Scientist: The target is a winged helix-turn-helix domain-containing protein, or one domain of it: MRYSGDWMSLVDDRILEYIHENESGSPKEIMEEGRLQYSRQHVARRCRKLAEKGLLKHLGNAVYMITNEGEAYLEGRLDTQNWVYINNGDGSATSGVEDSKSSSEEQES

The starting binder is a nanobody, numbered sequentially along its chain: QLQLVESGGGLVQAGGSMRLSCAASRNTAFDQIGWHRQAPGKQRELVAKILSSGILYADSVKGRFTISRDNTKNTVYLQMNSLKVEDTAVYYCAAYSFSENQQYWGQGTQVTVSS

Co-folded model of the target and the binder:
């Protein structure tokens, strides 16, 4: 399950999914190969917004790649409304540190 | 144990300024660190965050708040200018590490803006 901020819509998910699956993508490639029902201009606006929000990285020449944050979003590990990480997938991001000092099994010193 | 400790909160008059600090208890590289806040009766919300890709601010604080980091002290700061009564909240330091797959929260510091 993904936790989308109010600023996001379905087109953002399709863009992130395309770029994640194809390692990179441009608005033209996303529209044509991703078979999206949005104009290239609309896809381009959303790519810029996703990059502004840190979910994509602009590589130049209108090409984007996904960031670690974008991957976390797609995997349901990041709530992009409040920018909190979700450890157990139940949507309760505020409980992501459950006495974590005593319950952390994979500790690194 | 890794802990985030906020300081600098308190009472301030509207139009005033305040700086919050968040210190990490050990030298840990964070992929993301910043501030959230929770006002009475509202959901916790993002205020500002330093990402590897840049700095993200909530629209409500853009131009008034500035986040910065001093890596030599493992400390992040939130400079709050032109404070409004609506900025009254508990401010939480928050950090995330992709390598540890771990979210960290501070205990919070109260900021109260009086008219």
């Amino acid at each position: 399950m993904r936790y989308s901020g109010d600023w996001m819509s379905l087109v953002d998910d399709r863009i992130l999914e395309y770029i994640h699956e194809n390692e990179s993508g441009s608005p033209k490639e996303i529209m044509e190969e991703g078979r999206l029902q949005y104009s290239r201009q609309h896809v381009a606006r959303r790519c810029r917004k996703l990059a502004e929000k840190g979910l994509l990285k602009h590589l130049g020449n209108a090409v984007y790649m996904i960031t670690n944050e974008g991957e976390a979003y797609l995997e349901g590990r990041l709530d992009t409304q409040n920018w909190v990480y979700i450890n157990n997938g139940d949507g309760s991001a505020t409980s992501g540190v459950e006495d974590s000092k005593s319950s952390s099994e994979e500790q690194e010193s | 144990q890794l802990q985030l400790v906020e300081s600098g909160g308190g009472l301030v008059q509207a139009g005033g300024s305040m700086r919050l600090s968040c210190a990490a208890s050990r030298n840990t590289a964070f992929d993301q660190i910043g501030w959230h806040r929770q006002a009475p009766g509202k959901q916790r919300e993002l205020v500002a965050k330093i990402l590897s890709s840049g700095i993200l601010y909530a629209d409500s604080v853009k131009g008034r708040f500035t986040i910065s980091r001093d890596n030599t002290k493992n400390t992040v700061y939130l400079q709050m200018n032109s404070l409004k009564v609506e900025d009254t909240a508990v401010y939480y330091c928050a950090a995330y590490s992709f390598s540890e797959n771990q979210q960290y929260w501070g205990q919070g510091t109260q900021v109260t803006v009086s008219s």

Where do they meet?

Colleague: The structures and every change in binding are computed, with nothing measured. The site centers on a target loop running from Asn82 to Tyr85, alongside the helical residues Lys53, Asn68 and Glu69.

The target's Trp83 lies against the binder's Leu46, Lys49, Leu51 and Leu56, and its Tyr85 against the binder's Gln32, Tyr96, Phe98 and Gln103. His36, Lys49 and Gln103 of the binder hydrogen-bond to the loop's backbone, while its Trp105 covers the target's Val84.

Scientist: What does Y96V do in CDR3?

Colleague: Predicted affinity is lower. Valine still touches the target's Tyr85, but the binder shifts, losing the Gln32 hydrogen bond and Lys49 packing with the target's Trp83, and the Phe98 contact with its Glu69. The larger ring may help set the binder's position.

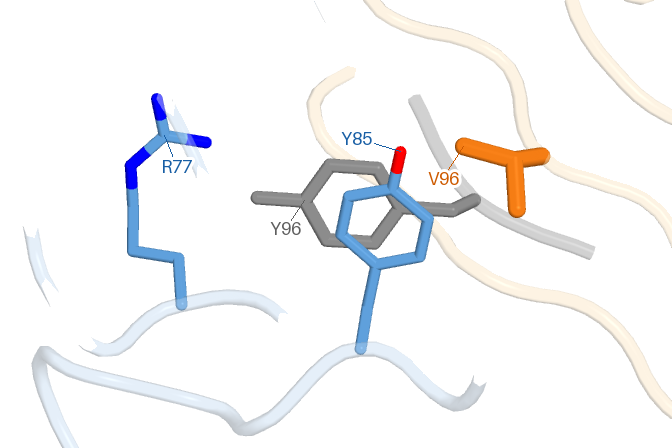
Y96V beside target Arg77 and Tyr85, with the old side chain gray, the new one orange and target residues blue. In every panel, a dashed line is a polar contact in that particular model; only those that persist from model to model count as bonds in the text.

Scientist: And L56V, in CDR2?

Colleague: It is expected to hurt. Leucine spans the target's Lys53 and Trp83, whereas valine meets only Lys53 in a shifted pose. It is probably too short to bridge them.

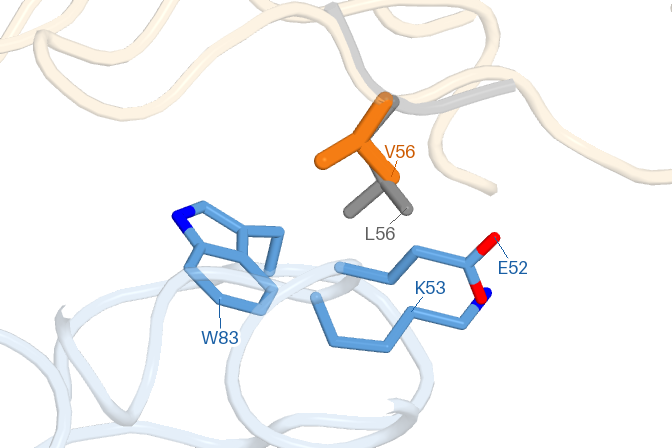
L56V with target Glu52, Lys53 and Trp83.

Scientist: What about Y96V and F98V together?

Colleague: The pair is predicted to diminish binding. Val96 stays against the target's Tyr85, but Val98 has no lasting contact where phenylalanine meets Asn68, Glu69 and Tyr85. The binder moves, and the Gln32 bond and Lys49 packing with the target's Trp83 disappear again. Since Y96V is unfavorable alone, the cost of F98V is unclear.

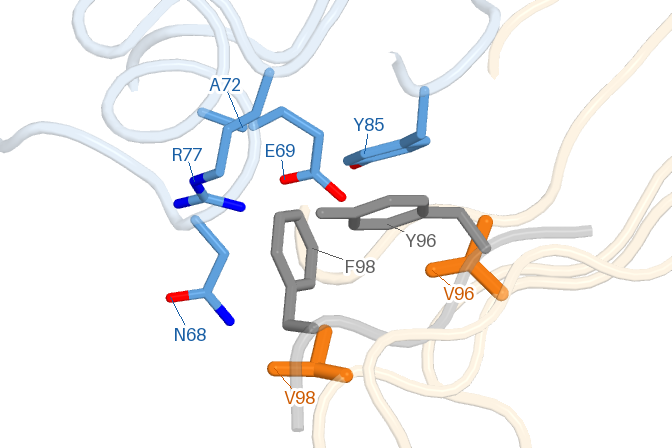
F98V and Y96V with target Asn68, Glu69, Ala72, Arg77 and Tyr85.

Scientist: How does L51Q with Y96F fare?

Colleague: It is predicted to be harmless, with no gain, so the parent sequence, meaning the best so far, stays unchanged. In CDR2, Gln51 trades the target's Trp83 for Glu69, while Phe96 remains against its Tyr85. The pose shifts and the same Gln32 and Lys49 interactions go, so those losses alone hardly explain the Y96V result. An aromatic ring may suffice at 96, though the mutations could offset each other.

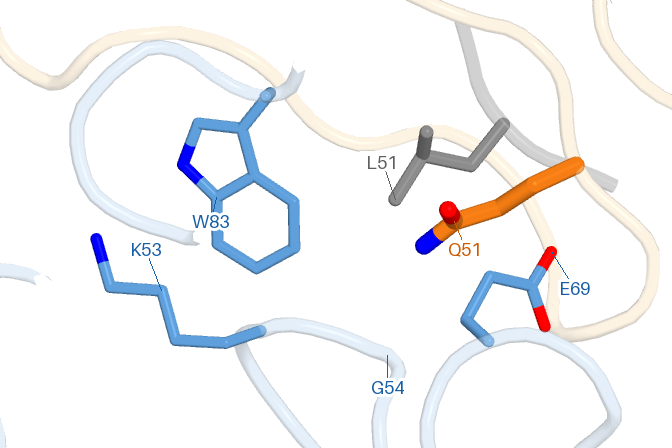
L51Q with target Lys53, Gly54, Glu69 and Trp83.

Scientist: What happens with L56W?

Colleague: That variant is inferior by the score. The binder shifts, and tryptophan only grazes the target's Glu52 and Lys53, giving up leucine's contact with Trp83. The bulky ring seems a poor fit.

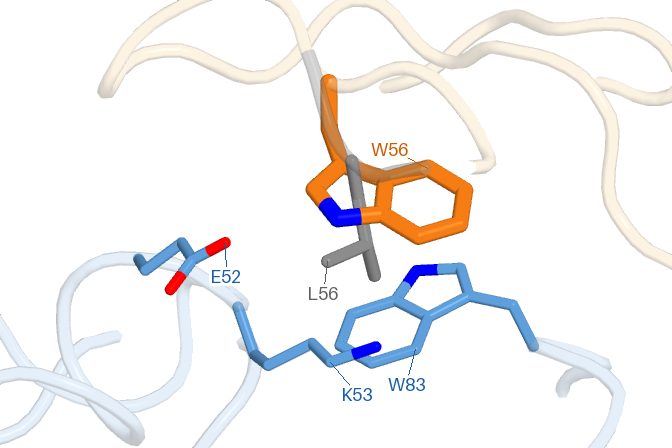
L56W with target Glu52, Lys53 and Trp83.

Scientist: And L56K?

Colleague: It is predicted to be harmful. No reliable pose emerges, so the new contacts are unknown. Replacing leucine with a positive charge near the target's Lys53 is a plausible cause.

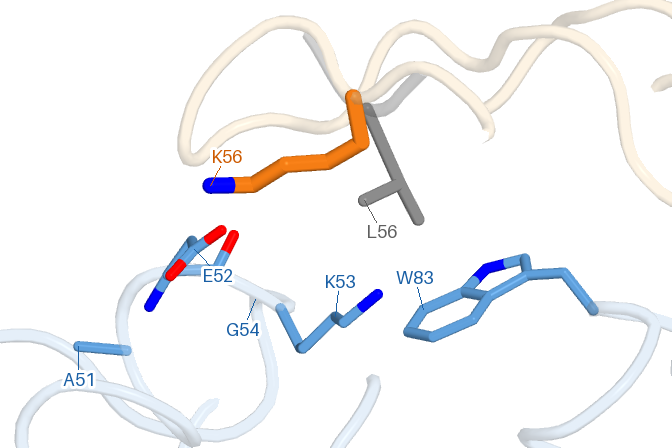
L56K laid onto the earlier design's pose, with target Ala51, Glu52, Lys53, Gly54 and Trp83.

Scientist: What does Q32S do in CDR1?

Colleague: It is predicted to boost binding, and this variant becomes the parent sequence. Glutamine hydrogen-bonds to the target's Glu69, Trp83 and Tyr85, while serine retains only the bond and packing with Tyr85. The contacts don't explain the gain, though a short side chain may cost less to hold in place.

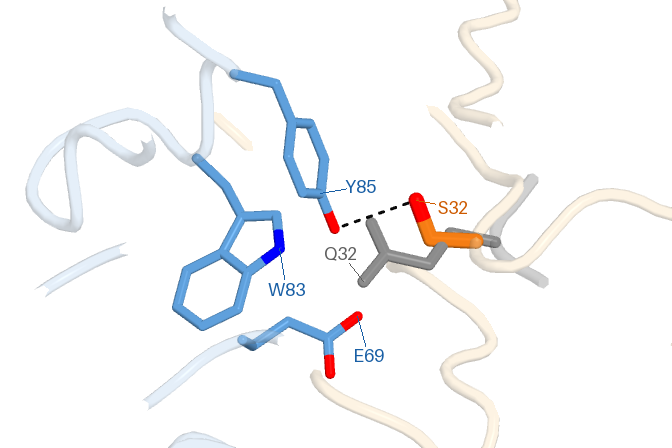
Q32S with target Glu69, Trp83 and Tyr85.

Scientist: How about F98Y?

Colleague: Predicted affinity is lower. Tyrosine keeps the target's Asn68 but loses Glu69 and Tyr85. Its added hydroxyl may keep the ring from settling where phenylalanine sits.

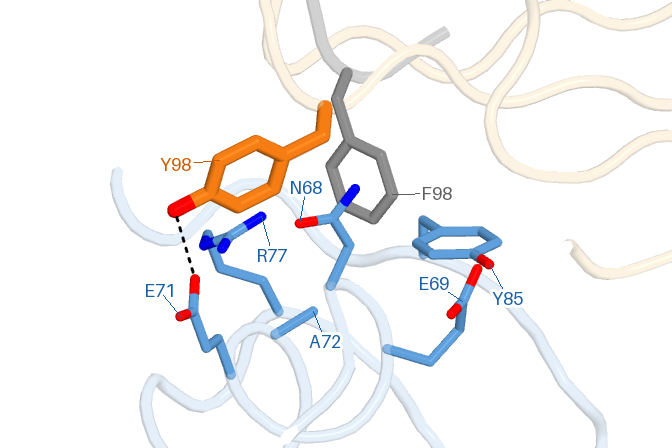
F98Y with target Asn68, Glu69, Glu71, Ala72, Arg77 and Tyr85.

Scientist: And L56F?

Colleague: This mutation is expected to hurt. Phenylalanine rests on the target's Lys53 but misses Trp83. The binder's Lys49 gains a hydrogen bond to the Lys53 backbone, apparently too little to make up for leucine's fit.

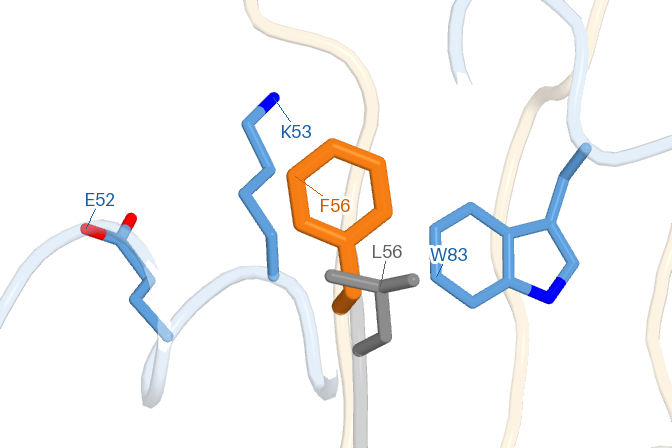
L56F with target Glu52, Lys53 and Trp83.

Scientist: What comes of S32M with Q103F?

Colleague: Predicted affinity is far lower, and the binder cannot be placed with confidence. In the parent sequence, Ser32 hydrogen-bonds to the target's Tyr85, and Gln103 in CDR3 to that residue's backbone. Nonpolar replacements would probably forfeit those bonds, but neither mutation can be blamed separately.

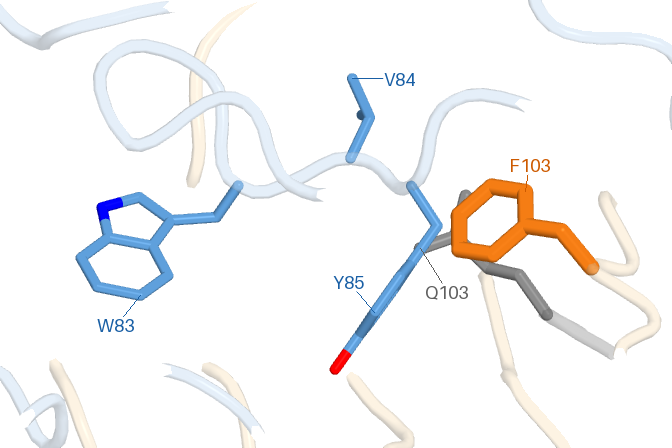
Q103F with target Trp83, Val84 and Tyr85.

Scientist: What about S53V in CDR2 with N101E in CDR3?

Colleague: Together they are predicted to be helpful, and both enter the parent sequence. Serine only brushes the target's Gly54, Thr67 and Glu69, whereas valine settles against Gly54 and Thr67. Glu101 reduces asparagine's hydrogen bond with the target's Asn87 to a glancing contact, and the binder's Lys49 regains its bond to the Trp83 backbone. Valine's nonpolar surface may suit this patch, but the credit cannot be divided.

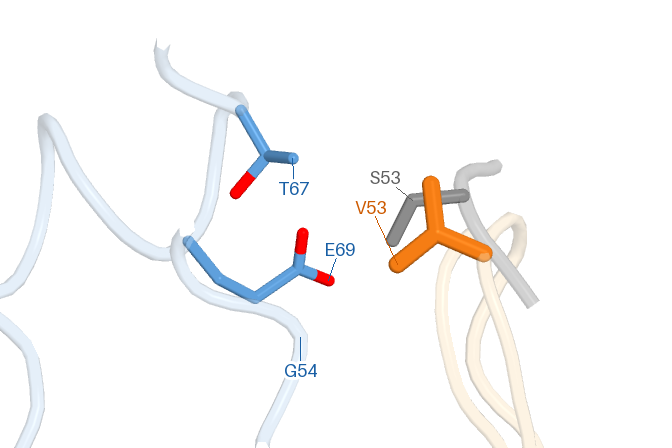
S53V with target Gly54, Thr67 and Glu69.

Scientist: How does F98L compare?

Colleague: It is inferior by the score. Phenylalanine here contacts the target's Asn68, Glu69, Ala72 and Tyr85, while leucine merely skims Asn68 and Arg77. The binder's Ser32 loses its bond to Tyr85, its Leu51 gains Glu69, and its Val53 swaps Gly54 for Lys57. A flat ring seems to fill this space better.

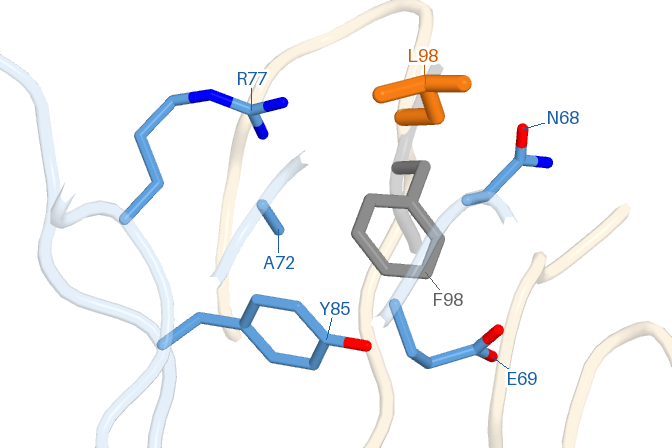
F98L with target Asn68, Glu69, Ala72, Arg77 and Tyr85.

Scientist: And D31P, in CDR1?

Colleague: Predicted affinity is about the same, and the mutation is not carried forward. Either residue scarcely reaches the target's Glu69. The binder's Ser52 gains hydrogen bonds to Glu69, its Leu51 moves from Trp83 to Glu69, and its Val53 leaves Gly54. These changes may cancel out.

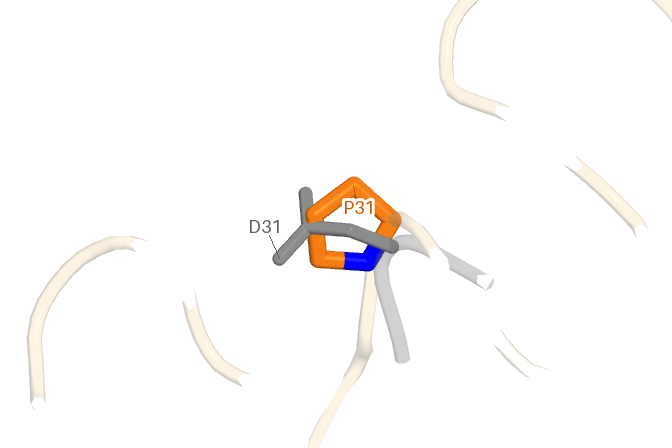
D31P, with no target residue close enough to be drawn.

Scientist: What does the neighboring F30D do?

Colleague: Predicted affinity is higher, so Asp30 joins the parent sequence. Neither residue has a sustained contact with the target, but the pose shifts. The binder's Ser52 now hydrogen-bonds to the target's Glu69 through both backbone and side chain, and Leu51 moves from Trp83 to Glu69. The binder's His36 loses its bond to the Asn82 backbone, and its Val53 leaves Gly54. The effect looks indirect, and because D31P brings similar rearrangements without a gain, the contacts don't fully explain it.

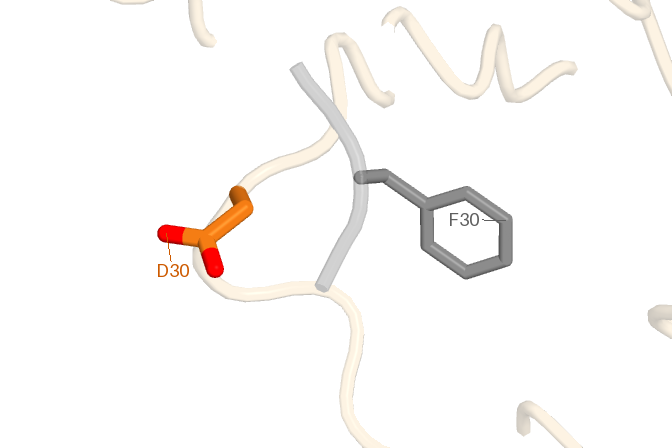
F30D with the old binder laid onto the new pose and no target residue close enough to be drawn.

Scientist: How about L51K?

Colleague: It is predicted to diminish binding sharply. Lysine leaves the target's Glu69 to lie against Trp83 and hydrogen-bond to the Lys53 backbone. The binder shifts, and although its Arg44 reaches the target's Glu98, it loses the His36 bond and Leu46 packing with Trp83, and the Gln103 bond to Tyr85. The new contacts seem to come at the expense of the hold on the central loop.

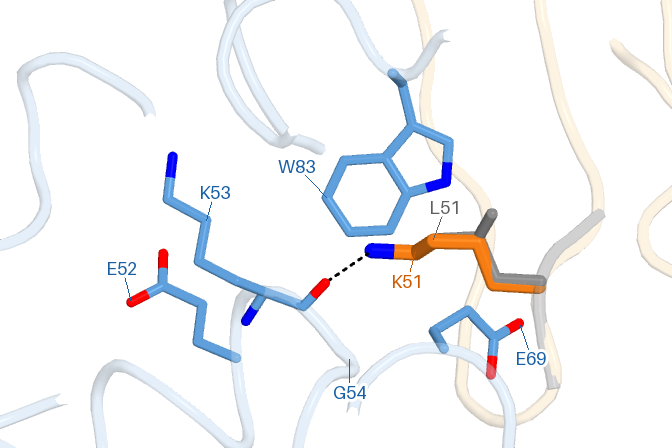
L51K with the old binder laid onto the new pose, beside target Glu52, Lys53, Gly54, Glu69 and Trp83.

Scientist: And L51D combined with L56W?

Colleague: That variant is far inferior by the score. Asp51 puts a negative charge against the target's Glu69, where leucine is neutral, and Trp56 gives up Trp83 for faint contact with Glu52 and Lys53. In the shifted pose, the binder's Lys49 bonds to the Lys53 backbone, but its Phe98 parts from Tyr85. Repulsion probably adds to the penalty seen with L56W alone, though that comes from an earlier parent sequence.

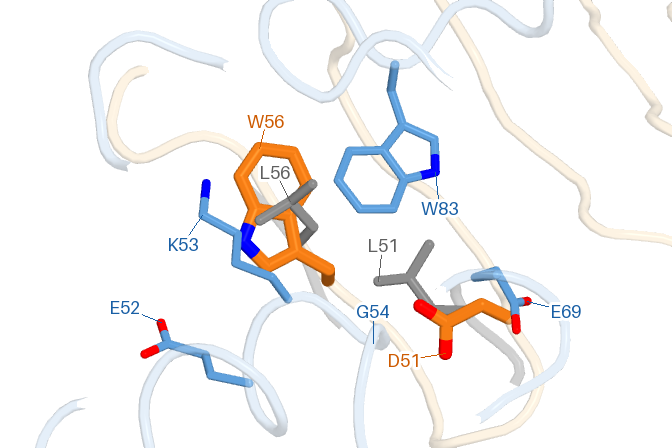
L51D and L56W with target Glu52, Lys53, Gly54, Glu69 and Trp83.

Scientist: What happens with Q103I?

Colleague: It is expected to hurt greatly. Isoleucine still lies against the target's Tyr85, but its side chain cannot make glutamine's hydrogen bond to the backbone there. With no other mutation present, this suggests that the bond matters a great deal.

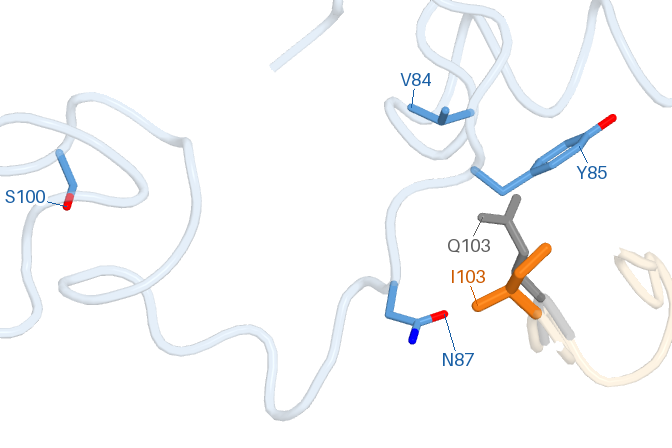
Q103I with target Val84, Tyr85, Asn87 and Ser100.

Scientist: And L51I?

Colleague: It is predicted to be harmful. Isoleucine keeps the target's Glu69 and adds Gly54 and Trp83, while the binder's His36 and Val53 recover their contacts with Asn82 and Gly54. However, its Glu101 loses a salt bridge with the target's Arg77, and its Trp105 comes off Val84. Branching nearer the backbone may improve local packing while disturbing the interface elsewhere.

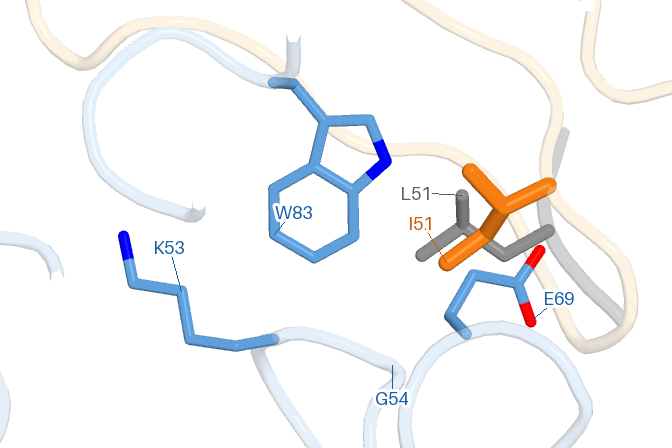
L51I with target Lys53, Gly54, Glu69 and Trp83.

Scientist: Which design is best overall?

Colleague: The one carrying F30D, Q32S, S53V and N101E, which has a confidently modelled interface and far higher predicted affinity than the start: QLQLVESGGGLVQAGGSMRLSCAASRNTADDSIGWHRQAPGKQRELVAKILSVGILYADSVKGRFTISRDNTKNTVYLQMNSLKVEDTAVYYCAAYSFSEEQQYWGQGTQVTVSS

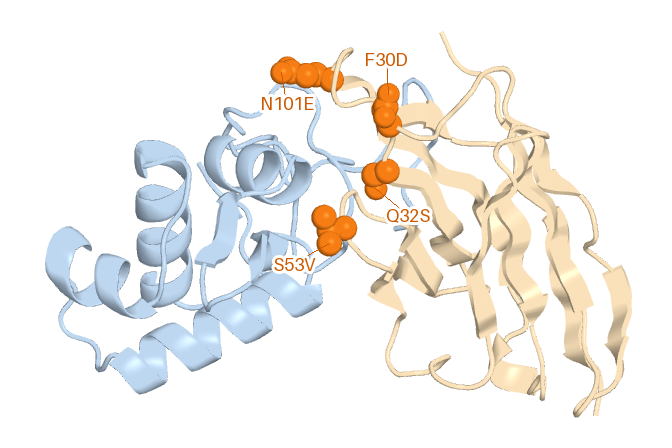
The whole final complex, with the target pale blue, the binder pale orange and side chains that differ from the start as orange spheres.

Scientist: So what does this target want from a binder?

Colleague: The predictions favor a firm hold on the target's loop from Trp83 to Tyr85. Around Tyr85, that means glutamine at binder position 103 to bond with the backbone, phenylalanine at 98, an aromatic ring at 96 and a small serine at 32. The binder's His36, Leu46 and Leu56 hold Trp83, and its Trp105 covers Val84, though of these only Leu56 is varied.

Beside the loop, they favor the binder's Leu51 against the target's Glu69, with Ser52 supplying hydrogen bonds. Val53 and Glu101 are favored as a pair, the first resting on the target's Lys57 and Thr67, the second forming a salt bridge with its Arg77 despite the nearby Glu75. Aspartate is preferred to phenylalanine at 30, outside the contact surface.

They argue against either charge or isoleucine at 51, a nonpolar residue at 103, valine at 96, and smaller, aromatic or positively charged replacements for Leu56. Even tyrosine or leucine in place of Phe98 lowers predicted affinity, so shape appears to matter as well as chemical class.